Designing an antibody against a flavin reductase like protein

A single tyrosine sits among the leucines, isoleucines, histidines and charged side chains of a mostly helical binding site. It belongs to our target, a flavin reductase like domain-containing protein from Rhodocyclales, and the binder is an antibody Fv.

Target sequence, possibly one domain of the protein: MLSQTDFIGCSSLYECEVEAIAEHEHVPMSVAVVIGENLLTTQDGVLCLHKMVIEDIEHAIESHDHDKALRFAETYKFVSERHPLKPGSQSRH

Starting design: VH: QVQLVQSGAEVKKPGSSVKVSCKASGDLLSVPGISWVRQAPGQGLEWMGGILLILDILNYAPKFQDTVTITADKSTNTVYMEMRSLRSEDTAVYYCASHRLRGRGKGGSDPWGQGTLVTVSS VL: QSALTQPASVSGSPGQSITISCTGTSSDFDDGNTISWYQQHPGKAPKLMIFDDSKRPSGVSNRFSGSKSGNTASLTISGLQVEDEADYYCSSLNIFEFIQVFGGGTKLTVL

A model of the two together, with the target as the first chain:
């Protein structure tokens, strides 16, 4: 049985990140996991993940769903730490 | 839908500071972002900095980083821009502007506040 | 971060089409950045005409169109009208860092 701290070790994705993908793409969580794993294989894919989470925040704000907006904002802070965008490492190519 | 109302015109002496307010008509956490933009007489638009509270993002243009402070008061839905050590060349109209969130939309500043004229003269 | 480069002025006659260019660095035009265009009449706040490179806000005439290629964005105004006479600014916003830069502005004269 994996501990809560081992939750990260099998995938580069947390449940909150998968939820953001599932919301953005309108797909089940199981499909969103596959999408997320594929996105993380390339620099363009990581950029796409960032865009998806930001768009989820914006949509929640437009829909007046403040709780969802705050939840996805926490997810984006988490995505930014785990899968950072560095101008020198990702945007130059 | 969101409206931005700025504080009134100010006349300041060189070396003093000014604090311009920008009040949003809705909950400030629901406003996607607020930028501060100035325009000196006969000159173009110049971005000073911006704040996005929901993501804890606050950035300044390098030119303003040492003299400008942007803050927010969630209880009054108001964003402030304070500029210190004013010089005569800081005479300008100062705008706050909200960013658009429509559709897949990114970027674009809409709406704008009405502008605040700050005149710096001895 | 240098201002985006725009021509200082352009002119056209009523009914013609004109194009205003906006050029920046590769970092101003990265996938993380979006281009917007603003119209400003004298004494008024700027008005958003184009966002997300090519999209129009509701209430903006379809005579206004935006495009982007490489490190250059373009605003095209077709069927030019006298009221289109104004200053026009492009802007690039990094949507992740919330950092913005404006172009120097272009004065459009309708002759």
């Amino acid at each position: 049985m994996l501990s809560q701290t081992d939750f990260i070790g099998c995938s580069s994705l947390y449940e909150c990140e998968v939820e953001a993908i599932a919301e953005h793409e309108h797909v089940p969580m199981s499909v969103a996991v596959v999408i997320g794993e594929n996105l993380l294989t390339t620099q363009d894919g990581v950029l796409c993940l960032h865009k998806m989470v930001i768009e989820d925040i914006e949509h929640a704000i437009e829909s007046h769903d403040h709780d969802k907006a705050l939840r996805f904002a926490e997810t984006y802070k988490f995505v930014s730490e785990r899968h950072p965008l560095k101008p020198g490492s990702q945007s130059r190519h | 839908q969101v409206q931005l109302v700025q504080s009134g015109a100010e006349v300041k002496k060189p070396g003093s500071s000014v604090k311009v307010s920008c009040k949003a008509s809705g909950d400030l956490l629901s406003v996607p972002g607020i930028s501060w933009v100035r325009q000196a007489p006969g000159q173009g638009l110049e971005w000073m900095g911006g704040i996005l509270l929901i993501l804890d993002i606050l950035n300044y243009a390098p030119k303003f980083q040492d003299t400008v402070t942007i803050t927010a008061d969630k209880s009054t839905n108001t964003v402030y821009m304070e500029m210190r050590s004013l010089r005569s060349e800081d005479t300008a109209v100062y705008y706050c502007a909200s960013h658009r969130l429509r559709g897949r939309g990114k970027g674009g500043s809409d709406p704008w506040g009405q502008g605040t004229l700050v005149t710096v003269s001895s | 971060q240098s201002a985006l480069t725009q021509p200082a002025s352009v002119s056209g006659s009523p009914g013609q089409s004109i194009t205003i260019s906006c050029t920046g660095t590769s970092s101003d035009f990265d996938d993380g950045n979006t281009i917007s265009w603003y119209q400003q009449h004298p004494g008024k706040a700027p008005k958003l005409m184009i966002f997300d490179d090519s999209k129009r806000p509701s209430g903006v005439s379809n005579r206004f169109s935006g495009s982007k290629s490489g490190n250059t964005a373009s605003l095209t105004i077709s069927g030019l009208q006298v009221e289109d006479e104004a200053d026009y600014y492009c802007s690039s916003l990094n949507i992740f860092e919330f950092i913005q830069v404006f172009g120097g502005g272009t004065k459009l004269t309708v002759l």

Numbering is sequential along each chain, without an antibody scheme. All structures and binding changes come from a computational model, and none is measured.

At the start, light-chain F96 rests against target L47, H50, K51, I54 and L85. Heavy-chain I54 and L55 cover a largely nonpolar surface that includes the tyrosine, target Y76, while heavy-chain D56 pairs with target K77. Each candidate is made from, and compared with, the best design so far, called the incumbent.

1. For heavy-chain D27L + S30Q + G105R, the predicted verdict is inconsequential. Q30 trades the serine's hydrogen bond to target H66 for one to target H64. The other two positions give up only glancing contact with target H66 and E58. The exchange seems roughly even, and the starting design stays.

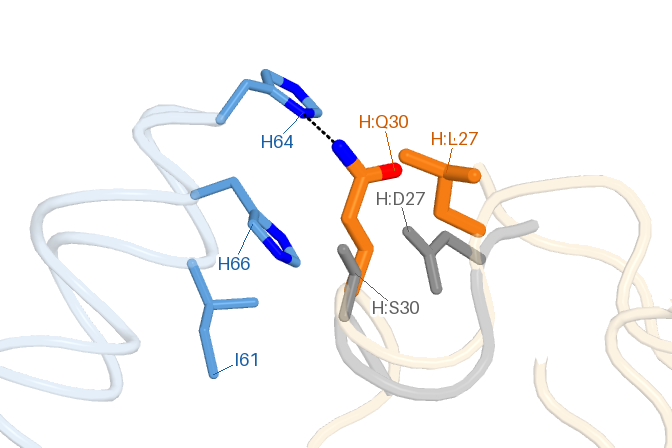
Heavy-chain S30Q and D27L near target I61, H64 and H66, with old side chains gray, new ones orange and target residues blue. Each close-up shows one of several predicted models, with close polar atoms joined by dashes; the description keeps to bonds found in a majority of the models.

2. Heavy-chain S30K + L55V + light-chain F96Y is predicted to be a worse binder. The original residues supply a hydrogen bond to target H66 and packing on two nonpolar patches. The variant cannot be placed reliably on the target, so contacts cannot show which mutation is responsible.

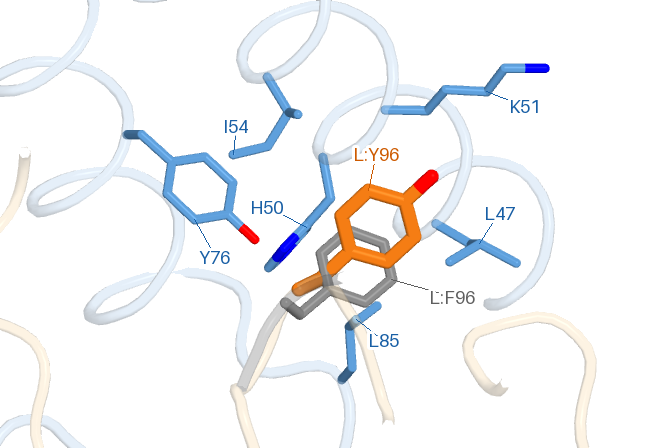
Light-chain F96Y with target L47, H50, K51, I54, Y76 and L85.

3. Where heavy-chain L55M is made alone, predicted affinity slips. Leucine lies against target A73 and Y76, but there is no dependable model of the methionine's contacts. Both side chains are hydrophobic, which suggests that shape matters here too. The incumbent keeps its leucine.

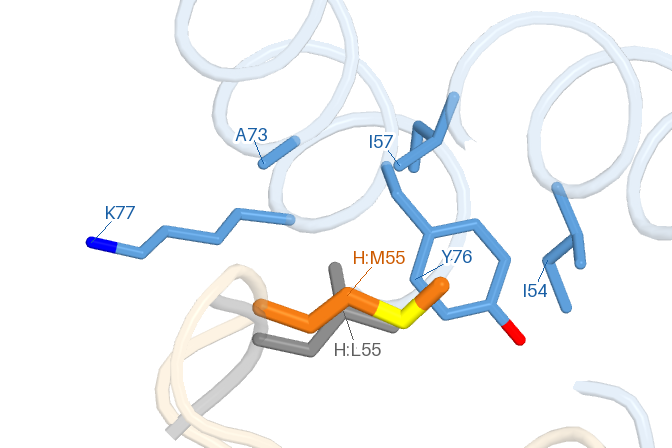
Heavy-chain L55M near target I57, A73, Y76 and K77.

4. For heavy-chain G108Q, the computed strength of binding grows. Neither residue makes lasting contact with the target. However, R102 in the same loop, CDR-H3, gains a salt bridge to target E55 and a backbone hydrogen bond to target E58, while approaching the like-charged target K51. Replacing a flexible glycine may help indirectly by changing how the loop sits. This candidate becomes the incumbent.

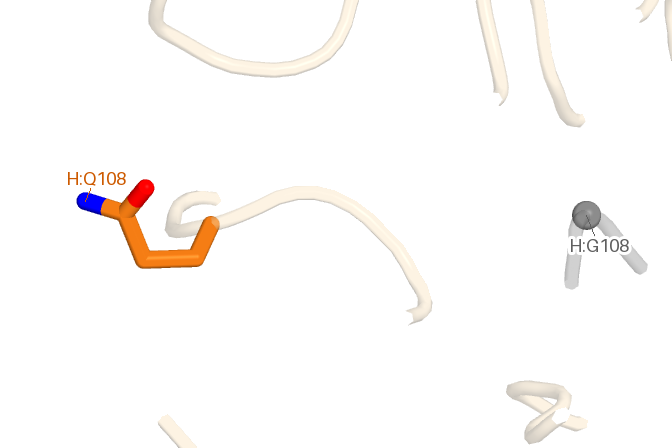
Heavy-chain G108Q, with the old binder overlaid on the new pose and no target residue near enough to draw.

5. Modelled binding by heavy-chain S30D surpasses that of the incumbent. The serine by now only grazes target I61, whereas aspartate lies against target H64 and H66 and hydrogen-bonds to both. A carboxylate can accept hydrogen bonds from two histidines, a plausible source of the gain. Heavy-chain R104 also reaches target H24. D30 is carried forward.

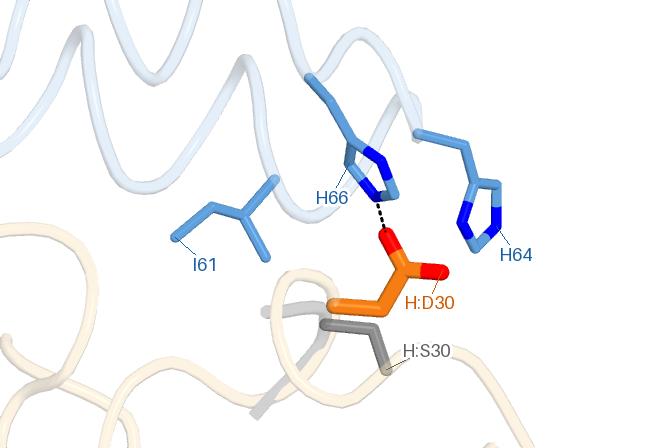
Heavy-chain S30D beside target I61, H64 and H66.

6. For light-chain F96A, the computed verdict is strongly detrimental. The ring's broad contact with target L47, H50, K51, I54 and L85 dwindles to a brush against target Y76 and L85, and light-chain D31 loses a salt bridge to target K51. Light-chain I95 picks up target I54, but apparently cannot replace so much buried surface. Phenylalanine stays.

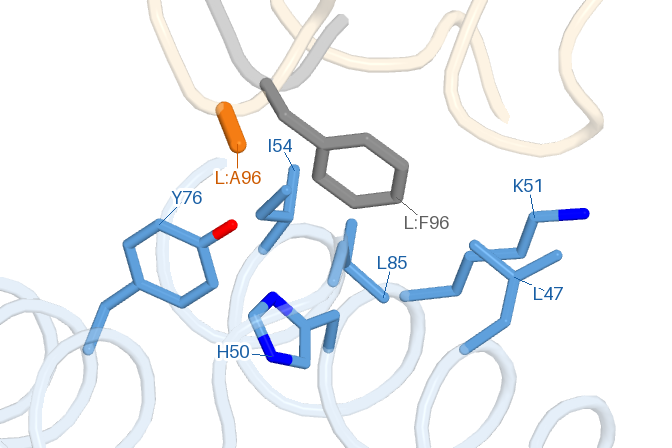
Light-chain F96A among target L47, H50, K51, I54, Y76 and L85.

7. Heavy-chain L55G is expected to make a worse binder. Glycine forms a backbone hydrogen bond to target K77 but surrenders the leucine's packing against target I57, A73 and Y76. The salt bridge from heavy-chain D56 to target K77 also disappears. These losses seem to outweigh packing gained elsewhere, and the mutation is dropped.

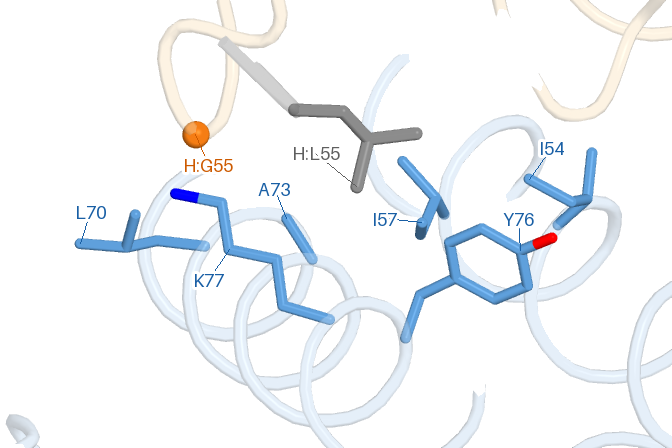
Heavy-chain L55G facing target I57, A73, Y76 and K77.

8. With heavy-chain D30Q + L55G + light-chain F96Y, predicted affinity falls steeply. The mutations alter the partner of the histidine pair and residues on both nonpolar patches, and no trustworthy pose emerges. L55G alone costs less, so one or both of the others probably add to the loss. The incumbent stands.

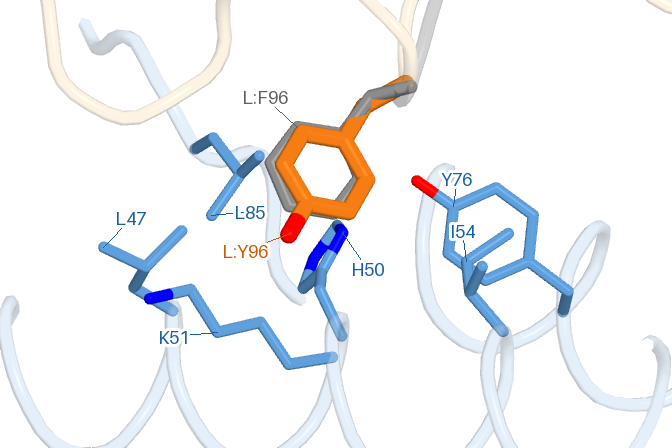
Light-chain F96Y beside target L47, H50, K51, I54, Y76 and L85.

9. For heavy-chain G103S + D110A + light-chain G32R, the modelled strength of binding grows. Heavy-chain position 103 exchanges a backbone hydrogen bond to target E58 for a hydrogen bond to target E62, while position 110 has no stable contact before or after. Light-chain R32 reaches a loop that glycine does not engage, bonding to the backbone of target K86 and leaning on target P87. Packing elsewhere shows both gains and losses. No single mutation can take the credit, and all three pass to the new incumbent.

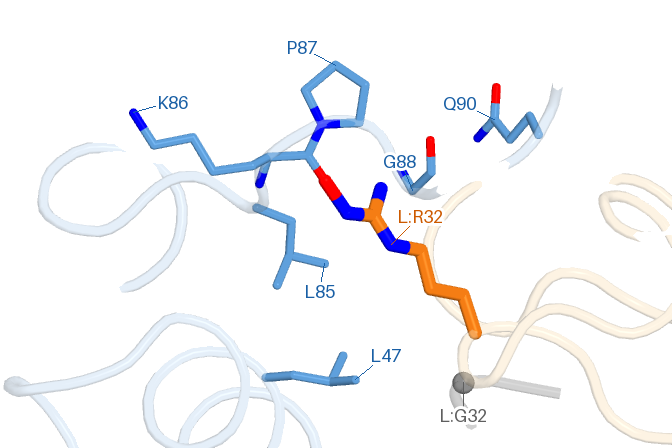
Light-chain G32R near target L85, K86, P87 and G88.

10. For heavy-chain L29H + L55H + light-chain F96Y, the predicted verdict is severely detrimental. Heavy-chain H29 keeps target L70 but loses H66. Heavy-chain H55 keeps target Y76 and leaves A73 for K77 and a hydrogen bond to S80, while heavy-chain I54 loses target A69 and A73. Light-chain Y96 retains the ring's contacts except target K51. Polar groups may suit these nonpolar surfaces poorly, though their effects cannot be separated. None is kept.

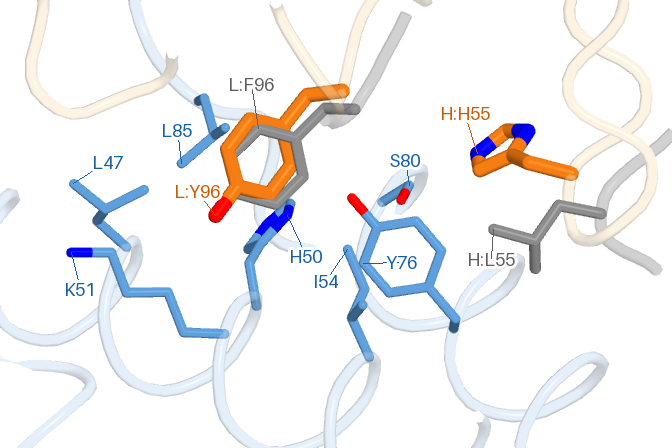
Light-chain F96Y and heavy-chain L55H with target L47, H50, I54, Y76, S80 and L85.

11. Heavy-chain D56Y + R100Y + light-chain R32K is computed to be a worse binder. The tyrosines remove salt bridges to target K77 and E58, respectively, and offer little contact in return. Lysine preserves the bond to the backbone of target K86. The lost charge pairs are therefore the likelier cause, and the incumbent remains.

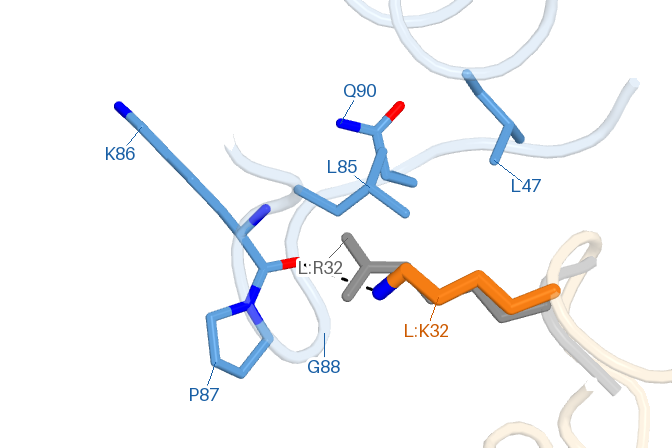
Light-chain R32K alongside target L85, K86 and P87.

12. Where heavy-chain P32D + L101M + R104K is made, expected affinity drops sharply. Proline's contact with target I61 gives way to a negative charge near target E58. Methionine loses the leucine's packing against target I57 and E58, along with its backbone hydrogen bond to E58. Lysine reproduces the arginine's contacts with target H24 and E55, so suspicion falls mainly on the first two mutations. The candidate is set aside.

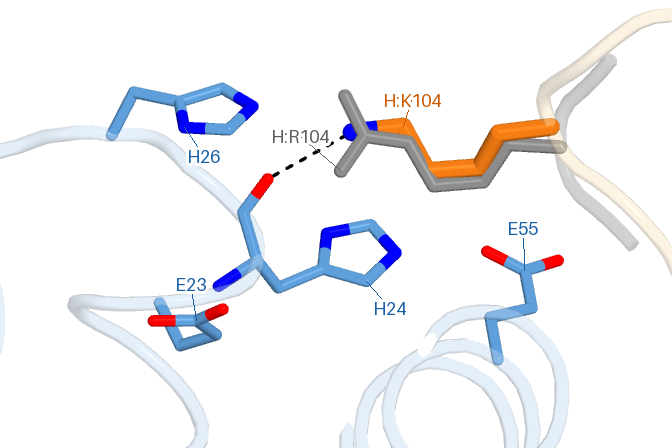
Heavy-chain R104K near target E23, H24, H26 and E55.

13. For light-chain S26H, the predicted strength of binding persists. Serine only skims target Q90, and histidine finds no consistent partner. This peripheral position seems to have little at stake, and the incumbent is unchanged.

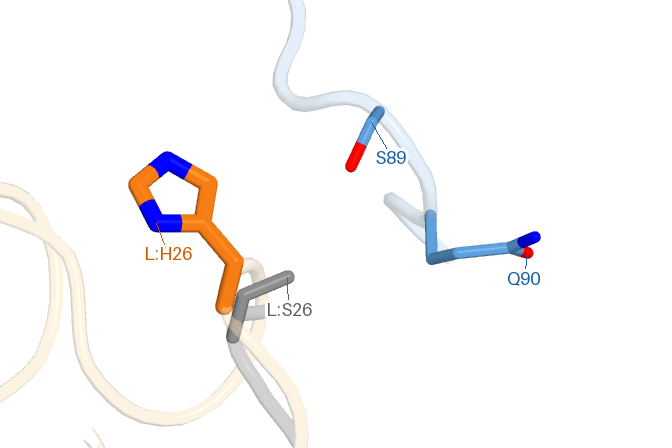
Light-chain S26H near target S89 and Q90.

14. Computed binding by light-chain R32I resembles that of the incumbent. Isoleucine gives up the hydrogen bond to target K86 and the contact with target P87, merely brushing nearby residues. Meanwhile, heavy-chain R102 gains target I54 and light-chain F96 gains target Y76. The R32 contacts appear either modest in value or readily offset. The incumbent retains arginine.

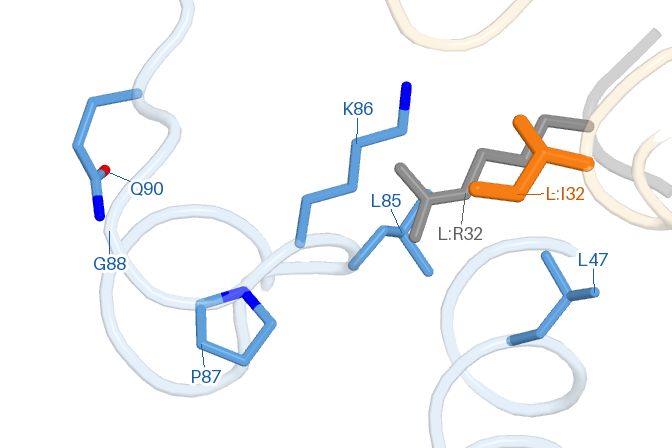
Light-chain R32I with target L47, L85, K86 and P87.

15. For heavy-chain R102Y, the modelled verdict is detrimental. Tyrosine avoids the like charge of target K51, lies against target K51, I54 and E55, and makes a backbone hydrogen bond to target E58. However, it forfeits the salt bridge to target E55. Heavy-chain R100 and L101 also lose packing, although R100 gains a salt bridge to target E62. The original charge pair and loop arrangement seem worth more, and arginine stays.

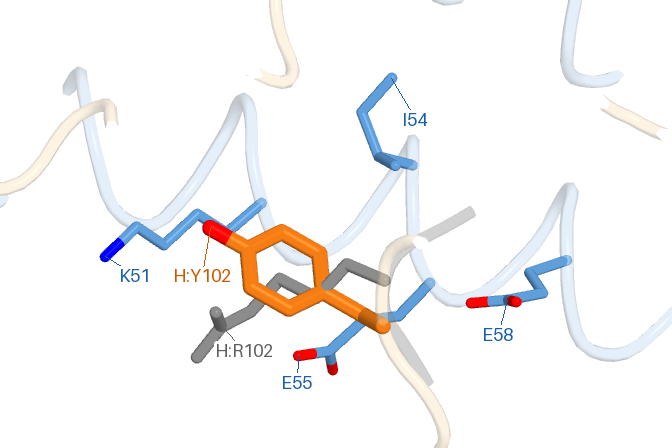
Heavy-chain R102Y against target K51, I54, E55 and E58.

The best design overall is candidate 9, which carries heavy-chain S30D + G103S + G108Q + D110A + light-chain G32R. It is predicted to bind far better than the starting design, with moderate confidence in the modelled interface.

Final design: VH: QVQLVQSGAEVKKPGSSVKVSCKASGDLLDVPGISWVRQAPGQGLEWMGGILLILDILNYAPKFQDTVTITADKSTNTVYMEMRSLRSEDTAVYYCASHRLRSRGKGQSAPWGQGTLVTVSS VL: QSALTQPASVSGSPGQSITISCTGTSSDFDDRNTISWYQQHPGKAPKLMIFDDSKRPSGVSNRFSGSKSGNTASLTISGLQVEDEADYYCSSLNIFEFIQVFGGGTKLTVL

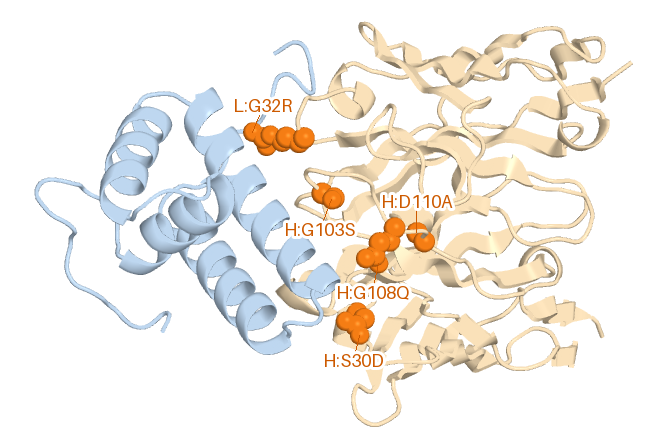
The whole final complex, with the target pale blue, the binder pale orange and side chains that differ from the start as orange spheres.

The predictions favor two hydrophobic anchors. Light-chain position 96 prefers phenylalanine against the patch around target L47, H50 and I54. Heavy-chain position 55 prefers leucine against target A73 and Y76, with heavy-chain I54 packed alongside. Avoid stripping either anchor of its bulk or exchanging that leucine for methionine. Tyrosine at light-chain 96 appears only in losing combinations, so it is suspect but untested alone.

Around these anchors, the predictions favor matched polar partners on the heavy chain: aspartate at 30 by the target's histidines, D56 opposite target K77, and R100 and R102 opposite target E58 and E55. Single mutations support D30 and R102, while the evidence for the others comes from combinations. Avoid trading these salt bridges for aromatic rings, and be wary of placing an acid beside target E58 or disturbing heavy-chain L101. Light-chain positions 26 and 32 appear more tolerant. Finally, glutamine is favored over glycine at heavy-chain 108, perhaps because it helps CDR-H3 present its arginines to the target's glutamates.